Engineer: How does a binder hold on to a site where polar histidines lie beside greasy helical side chains and a loop bearing tyrosine, lysine and tryptophan? The target is a DinB family protein from Aquimarina sp. RZ0, or possibly one domain of it, and the binder is a nanobody.

Target: MRCEIFIRKSYKWSIKEILVHIIDDERIYGYRALCFARNDKTNFPGFEQDEYNFNSDTSERTIENIMEEYEALRLSTITLFNGLSEKSLKRMGIANGHQASARALGYHILGHDLHHIKIIENLYIKR

Starting nanobody: QVQLQESGGGLVQAGGSLRLSCAASGSTSSIESVGWYRQAPGKQRELLASIFSFGAAVYADSVKDRFTISRDNAKNTVYLQINSLKPEDTAVYYCNSFGLPTPPTEYYYWGQGTQVTVSS

The two are predicted to dock like this:
């Protein structure tokens, strides 16, 4: 009801903050995908992306350090999905009030990642 | 299915300001970010600013000091405040939504655009 009072100030995120946001999203959606694939019917909560980013101390990390985490996480995501059967990929679960299959969460990770990479390329890395 | 409608454009003298609006309707719960672009005649469309569903925003360096993106979740509307306008800001301004619907369909939707003309 009071969302206008909580209209967030616009902050310019650094590249590091965008990358950590990508990483956090992929971890959480990877966890949800695992759970849905295992037929876990828990109603999983959402997460507060801006609070996660605010508390991530990204200014104290190097790009190299963040990229090491990103690469390791992506390998984990790839091997997770490669290990799921077609039956498991079709299983439905609920997170943050929204129903999706484990497969759909894989598409979320991909789309989210590609979009934020486009943002970095267009606004931070001139070509 | 998301539909975007821009408004707030018009003719303005150099140094003036406008507030552009991008009203979203349809399946708006899947929207992850909204961006403002502009396209001057004979130029490529360029991204100016984007605001994420959780409120953080990013800006092109060329406009970061003059433009502010904001949103009103209750109205499903994203605003672009454009200040200290110059003749080179003359363009059609478009909003674009990025969303991650389930099941996956279209990720991006565009509005029809609103004309901004800055006279000297």

Analyst: It has to bury nonpolar surface while leaving polar groups with partners. Every structure and binding effect here is a computed estimate that only experiment could confirm. Numbering is sequential along each chain and follows no antibody scheme. Each variant is compared with the parent, the best design so far.

Engineer: Is binding impaired by Phe98Leu in the nanobody's CDR3?

Analyst: Yes, predicted binding is impaired, so the parent stays. Phe98 lies against the target's helix at Gly111, His112 and His115. Glycine has no side chain, which lets a flat ring come close. Leucine is smaller and branched, so it probably covers that patch less well, though the variant has no reliable pose to inspect.

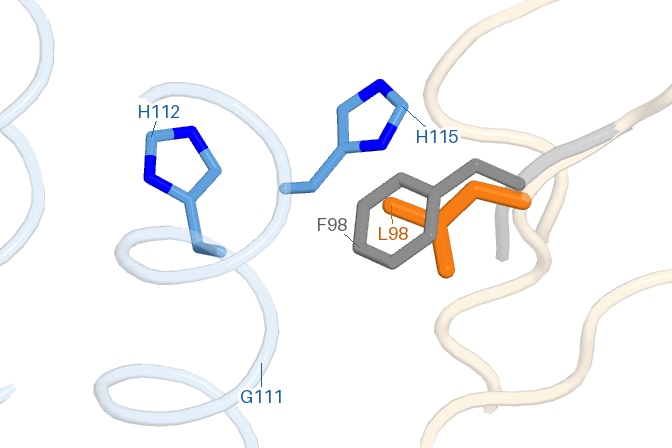
Phe98Leu overlaid on the parent's pose, with the old side chain gray, the new one orange, and target Gly111, His112 and His115 blue. Each close-up shows one of several predicted models, with close polar atoms joined by dashes; the text goes by what most predictions agree on, which may be fewer bonds.

Engineer: Can I order Ala56Gly, in CDR2, without worrying about losing binding?

Analyst: No, binding is expected to drop sharply. The parent's Ala56 rests on target Trp13, whereas the variant finds no dependable placement. Glycine removes the methyl group and loosens the backbone, and either could be responsible.

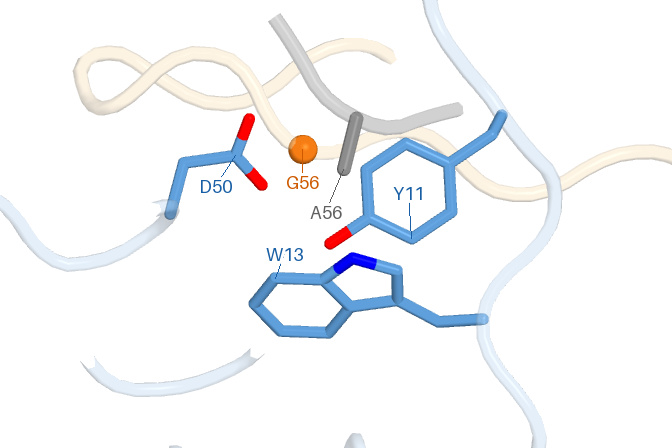
Ala56Gly with target Tyr11, Trp13 and Asp50.

Engineer: Does Phe98Pro improve complementarity with the target?

Analyst: No, modelled binding worsens greatly, and the docking becomes uncertain. Proline gives up the aromatic face that covers target Gly111, His112 and His115. It also constrains the backbone and lacks an amide hydrogen, which may distort the start of CDR3.

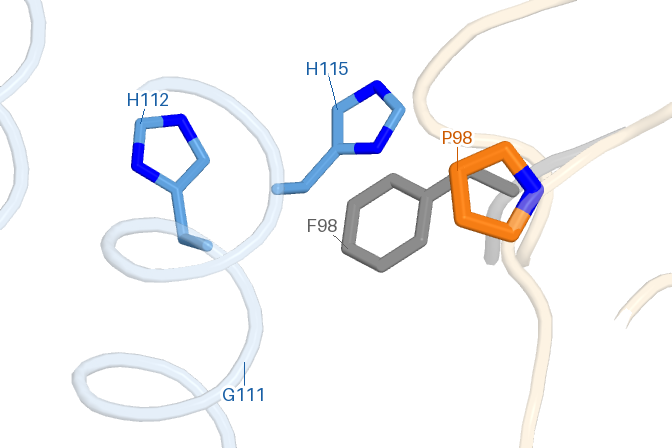
Phe98Pro overlaid on the parent's pose, beside target Gly111, His112 and His115.

Engineer: Is the Phe98Asn variant going to bind the target worse?

Analyst: Yes, far worse by prediction. Asparagine can hydrogen-bond to histidines in principle, but no convincing complex emerges. A short polar amide seems a poor replacement for a broad ring against this helix.

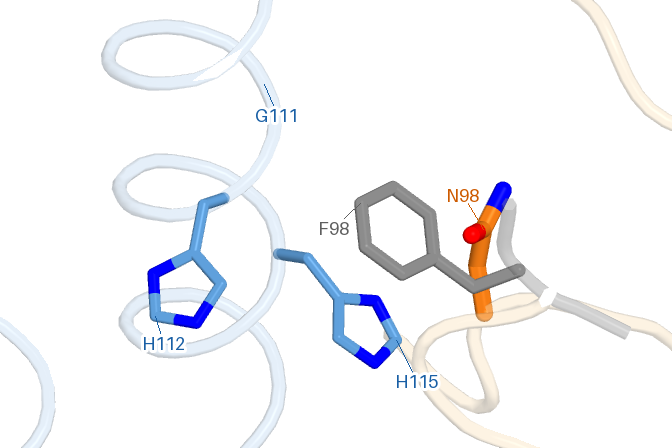
Phe98Asn placed on the parent's pose, with target Gly111, His112 and His115.

Engineer: Is binding impaired by Phe98Ile?

Analyst: Yes, computed binding is impaired, with no clear pose. As with leucine, the loss is milder than with proline or asparagine. That suggests hydrophobic bulk replaces part of what the ring does on the target's helix.

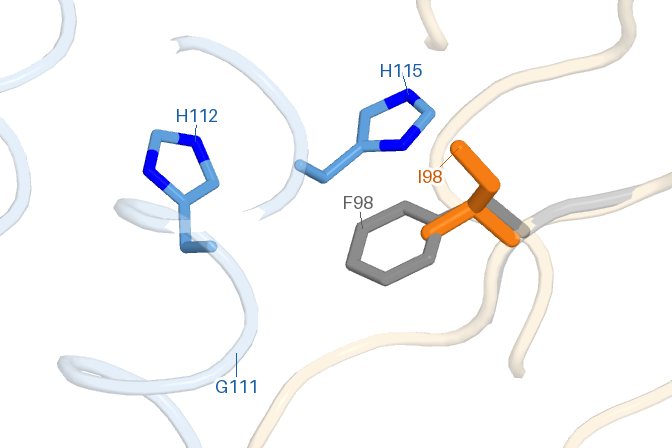
Phe98Ile superimposed on the parent's pose, near target Gly111, His112 and His115.

Engineer: Can I order Val58Tyr, in CDR2, without risking binding?

Analyst: No, a large drop is predicted. Val58 nestles against a hydrophobic cluster of target Ile119, Leu123 and Tyr124. Tyrosine is much longer and ends in a hydroxyl, so crowding is plausible, although the variant's placement is too uncertain to show it.

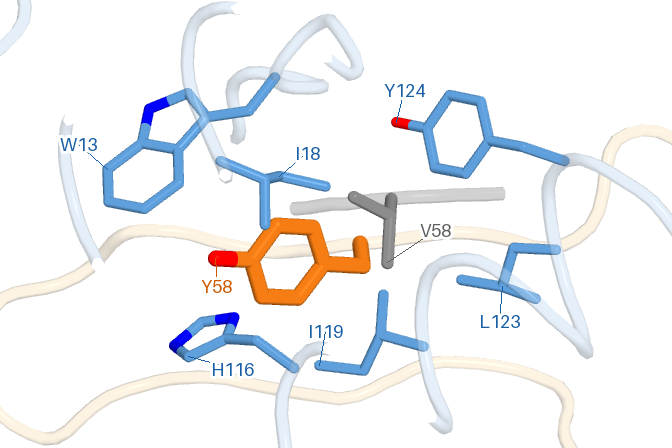
Val58Tyr among target Trp13, Ile18, His116, Ile119, Leu123 and Tyr124.

Engineer: Does Phe98Glu make the interface more complementary?

Analyst: No, predicted binding is much weaker, and no pose can be trusted. Target His112 and His115 might look like partners for an acid, but histidine is often neutral. The edit probably trades ring packing for a charge that is costly to take out of water.

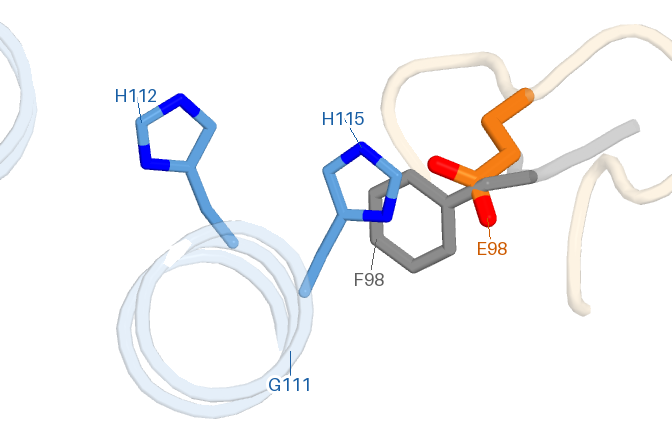
Phe98Glu with target Gly111, His112 and His115.

Engineer: Will the Phe98Tyr variant bind worse?

Analyst: Yes, it is expected to bind far worse. The ring that meets target Gly111, His112 and His115 is retained, yet the complex is no longer well defined. The added hydroxyl may lack room or a partner, but the contacts don't settle that. Phe98 stays.

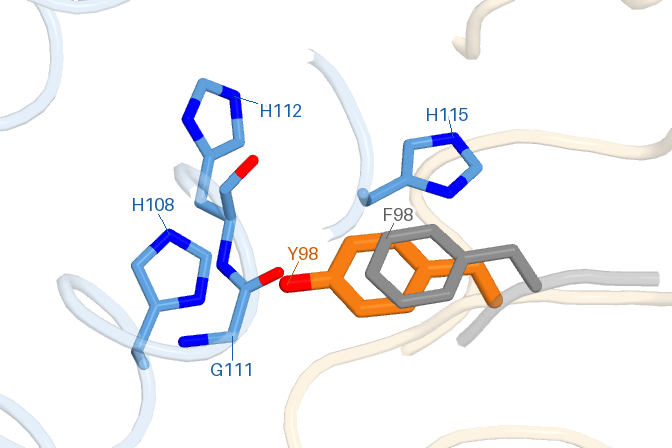
Phe98Tyr with target His108, Gly111, His112 and His115.

Engineer: Is binding impaired by Glu32Asp in CDR1?

Analyst: Yes, modelled binding is impaired. Glu32 only grazes target His108, and aspartate keeps the charge on a side chain one carbon shorter. With so light a contact before and no reliable pose after, the loss goes unexplained.

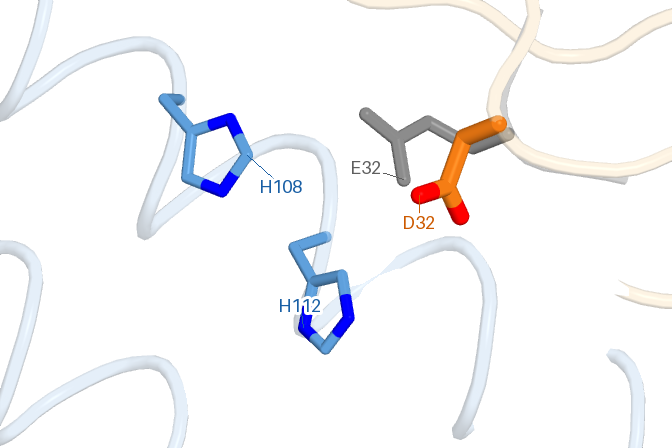
Glu32Asp near target His108 and His112.

Engineer: Can I order Leu100Thr, in CDR3, without worrying about losing binding?

Analyst: Yes, binding is predicted to improve greatly. Leu100 lies against target His108, Gly111 and His112, but its side chain cannot hydrogen-bond. Thr100 concentrates on His108, both touching it and hydrogen-bonding to it. A compact polar partner apparently suits this histidine better than wider greasy coverage does. This variant becomes the parent.

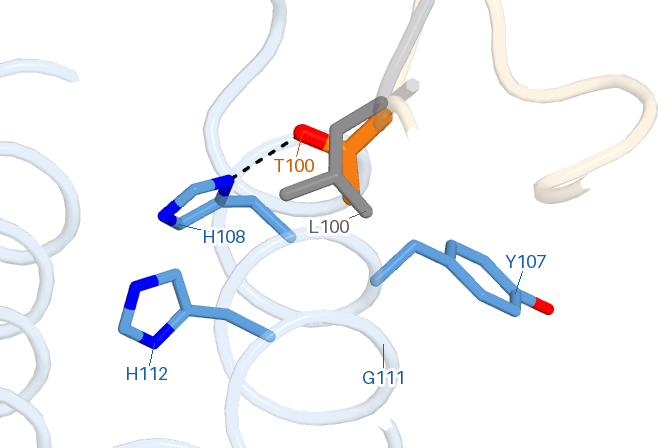
Leu100Thr with target Tyr107, His108, Gly111 and His112.

Engineer: Does Ala56Leu improve the fit to the target?

Analyst: No, computed binding worsens greatly. Ala56 sits against target Trp13, while Leu56 meets target Ile15 and Ile120 with the nanobody in a different pose. Those new contacts probably reflect displacement, because the original spot cannot hold a leucine.

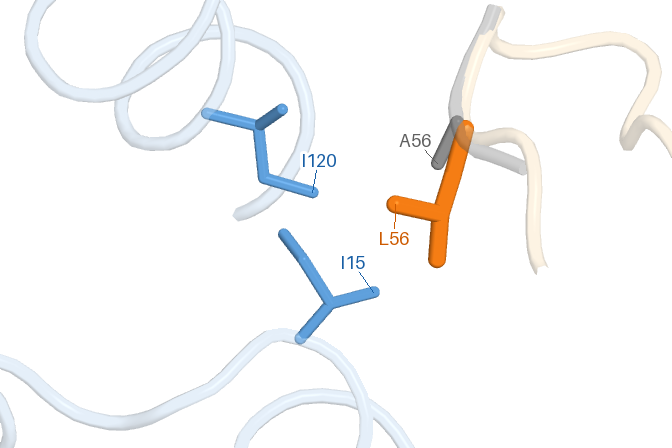
Ala56Leu with target Ile15 and Ile120, the parent overlaid on the new pose.

Engineer: Is the Thr100Glu variant going to bind worse?

Analyst: Yes, much worse in the prediction. Glu100 keeps the packing and hydrogen bonding with target His108 and adds a hydrogen bond to target Tyr29. However, the pose shifts, and the binder's Pro104 loses contact with target Tyr107. The longer, charged side chain may gain its partner at the expense of how CDR3 sits, so Thr100 stays.

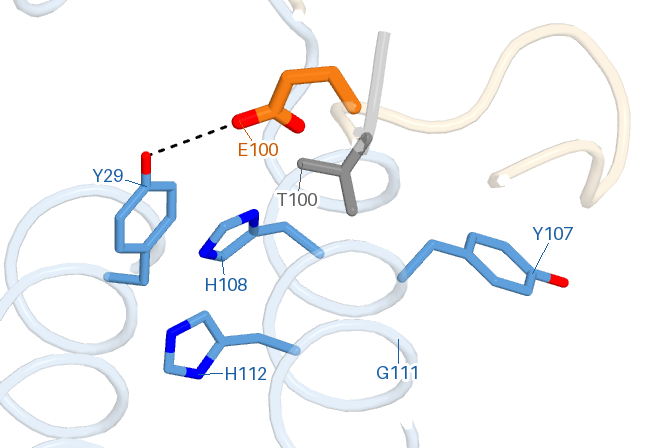
Thr100Glu with target Tyr29, Tyr107, His108, Gly111 and His112.

Engineer: Is binding impaired by Phe52Asn in CDR2?

Analyst: Yes, predicted binding is severely impaired. In this parent, Phe52 leans on target His116, and with asparagine no credible arrangement appears. The small amide presumably cannot supply the surface that the ring buries.

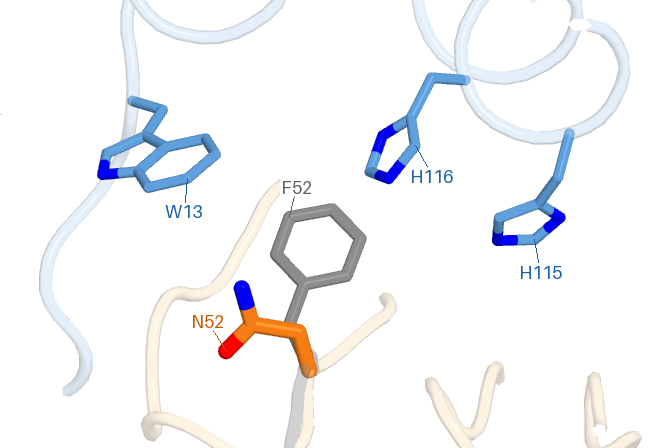
Phe52Asn overlaid on the parent's pose, with target Trp13, His115 and His116.

Engineer: Can I order Ala57Val, in CDR2, and expect to keep binding?

Analyst: Yes, binding is expected to improve. In the parent, Ala57 hydrogen-bonds to target Tyr11, backbone to backbone. Valine keeps that, regains a backbone bond to target Trp13 seen in the starting design, and presses against target Tyr11 and Lys12. Nearby, the binder's Gly55 gains a backbone bond to target Tyr11, and its Val58 reaches target Trp13. Valine favors an extended backbone, which may help this stretch pair with the target's loop. This variant is the new parent.

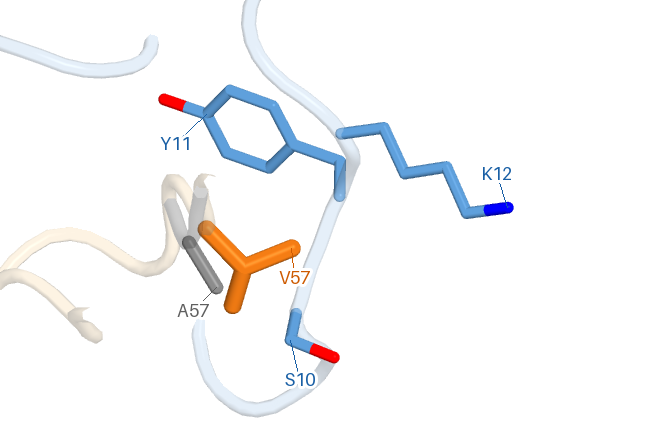
Ala57Val beside target Ser10, Tyr11 and Lys12.

Engineer: Does Glu106Tyr, in CDR3, improve complementarity at the interface?

Analyst: No, modelled binding falls steeply. Glu106 has no lasting contact with the target, while Tyr106 touches and hydrogen-bonds to target His108 and His112 in a shifted pose. The binder's Glu32 gains hydrogen bonds to target His21 and His112, and its Phe52 meets target Ile18. But the binder's Phe52 and Phe54 both leave target Trp13, and its Ser33 loses a hydrogen bond to target His115. Those losses seem to outweigh the gains.

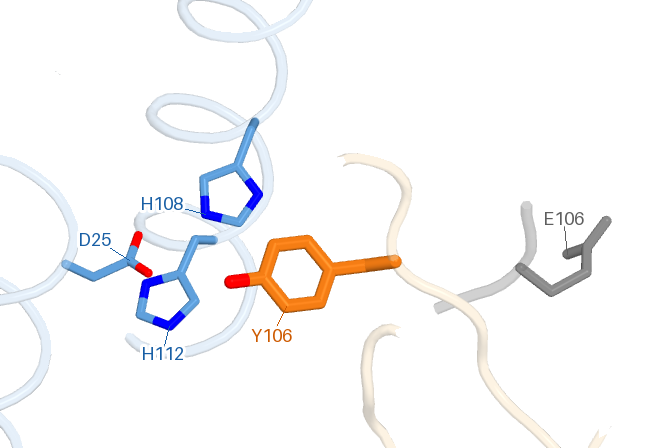
Glu106Tyr with target Asp25, His108 and His112, the parent overlaid on the new pose.

Engineer: Is the variant with Tyr59Phe, in CDR2, going to bind worse?

Analyst: No, predicted binding is about equal. Tyr59 only brushes target Lys12 and Leu123, and phenylalanine still skims Leu123. The hydroxyl appears to contribute little at this edge, and the parent is kept.

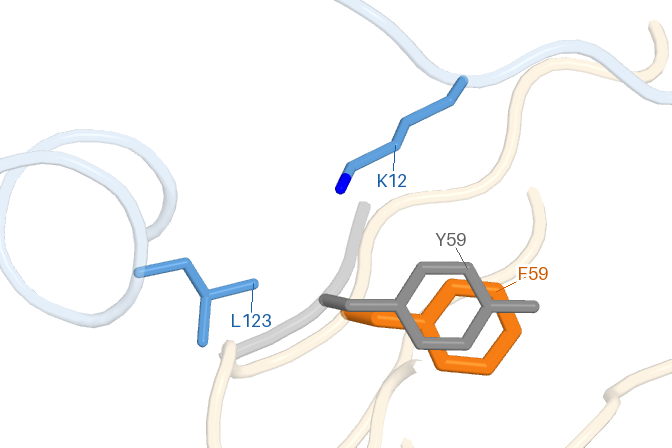
Tyr59Phe near target Lys12 and Leu123.

Engineer: Is binding impaired by Ala56Val?

Analyst: Yes, computed binding is heavily impaired, and the pose is unresolved. Ala56 fits against target Tyr11 and Trp13 in this parent. Since glycine and leucine also fare badly, the likely reading is that this spot rewards a methyl group and has no room for more.

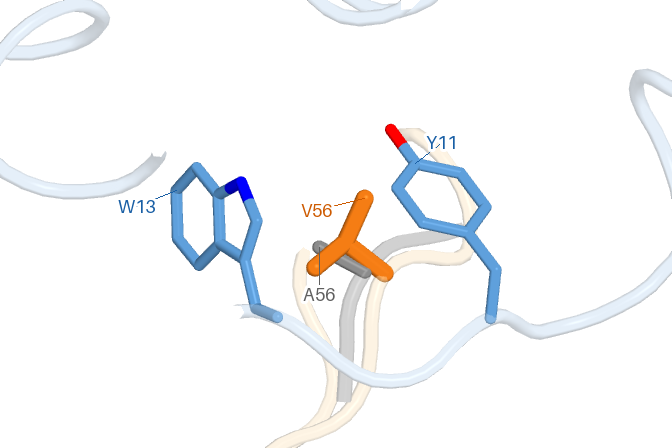
Ala56Val placed on the parent's pose, with target Tyr11 and Trp13.

Engineer: Which design comes out best overall?

Analyst: The one carrying Leu100Thr and Ala57Val. Its predicted binding is far better than the starting design's, and its interface is modelled with confidence.

Final nanobody: QVQLQESGGGLVQAGGSLRLSCAASGSTSSIESVGWYRQAPGKQRELLASIFSFGAVVYADSVKDRFTISRDNAKNTVYLQINSLKPEDTAVYYCNSFGTPTPPTEYYYWGQGTQVTVSS

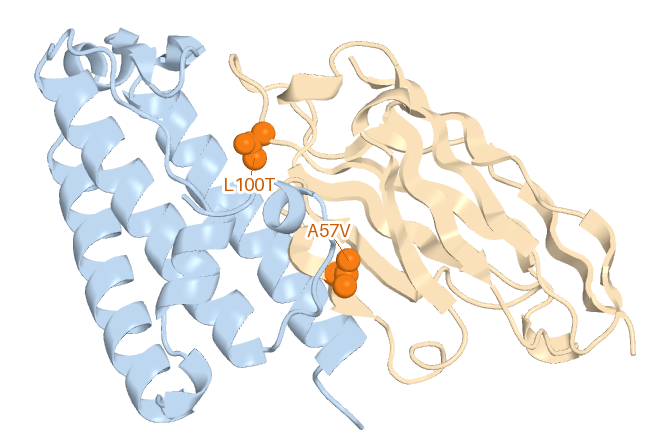
The whole final complex, with the target pale blue, the binder pale orange, and the edited side chains Thr100 and Val57 as orange spheres.

Engineer: What does this target want from a binder?

Analyst: Along its histidine-rich helix, the predictions favor phenylalanine at binder position 98, over target Gly111, His112 and His115, and a small hydrogen-bonding threonine at 100, facing target His108. The binder's Ser33 and Tyr108 also hydrogen-bond to target His115, though no variant tests them.

In CDR2, the predictions favor a ring at 52, which flanks target Trp13 together with the untested Phe54. They favor alanine at 56, valine at 57 where the backbone pairs with the target's loop, and a compact hydrophobic side chain at 58 against target Ile119, Leu123 and Tyr124.

They argue against replacing the binder's Phe98, even with tyrosine, changing the size of Ala56, or shortening Glu32. They also disfavor a small amide at 52, a bulky ring at 58, and edits such as Thr100Glu and Glu106Tyr, whose extra hydrogen bonds come with a shifted pose and lost packing.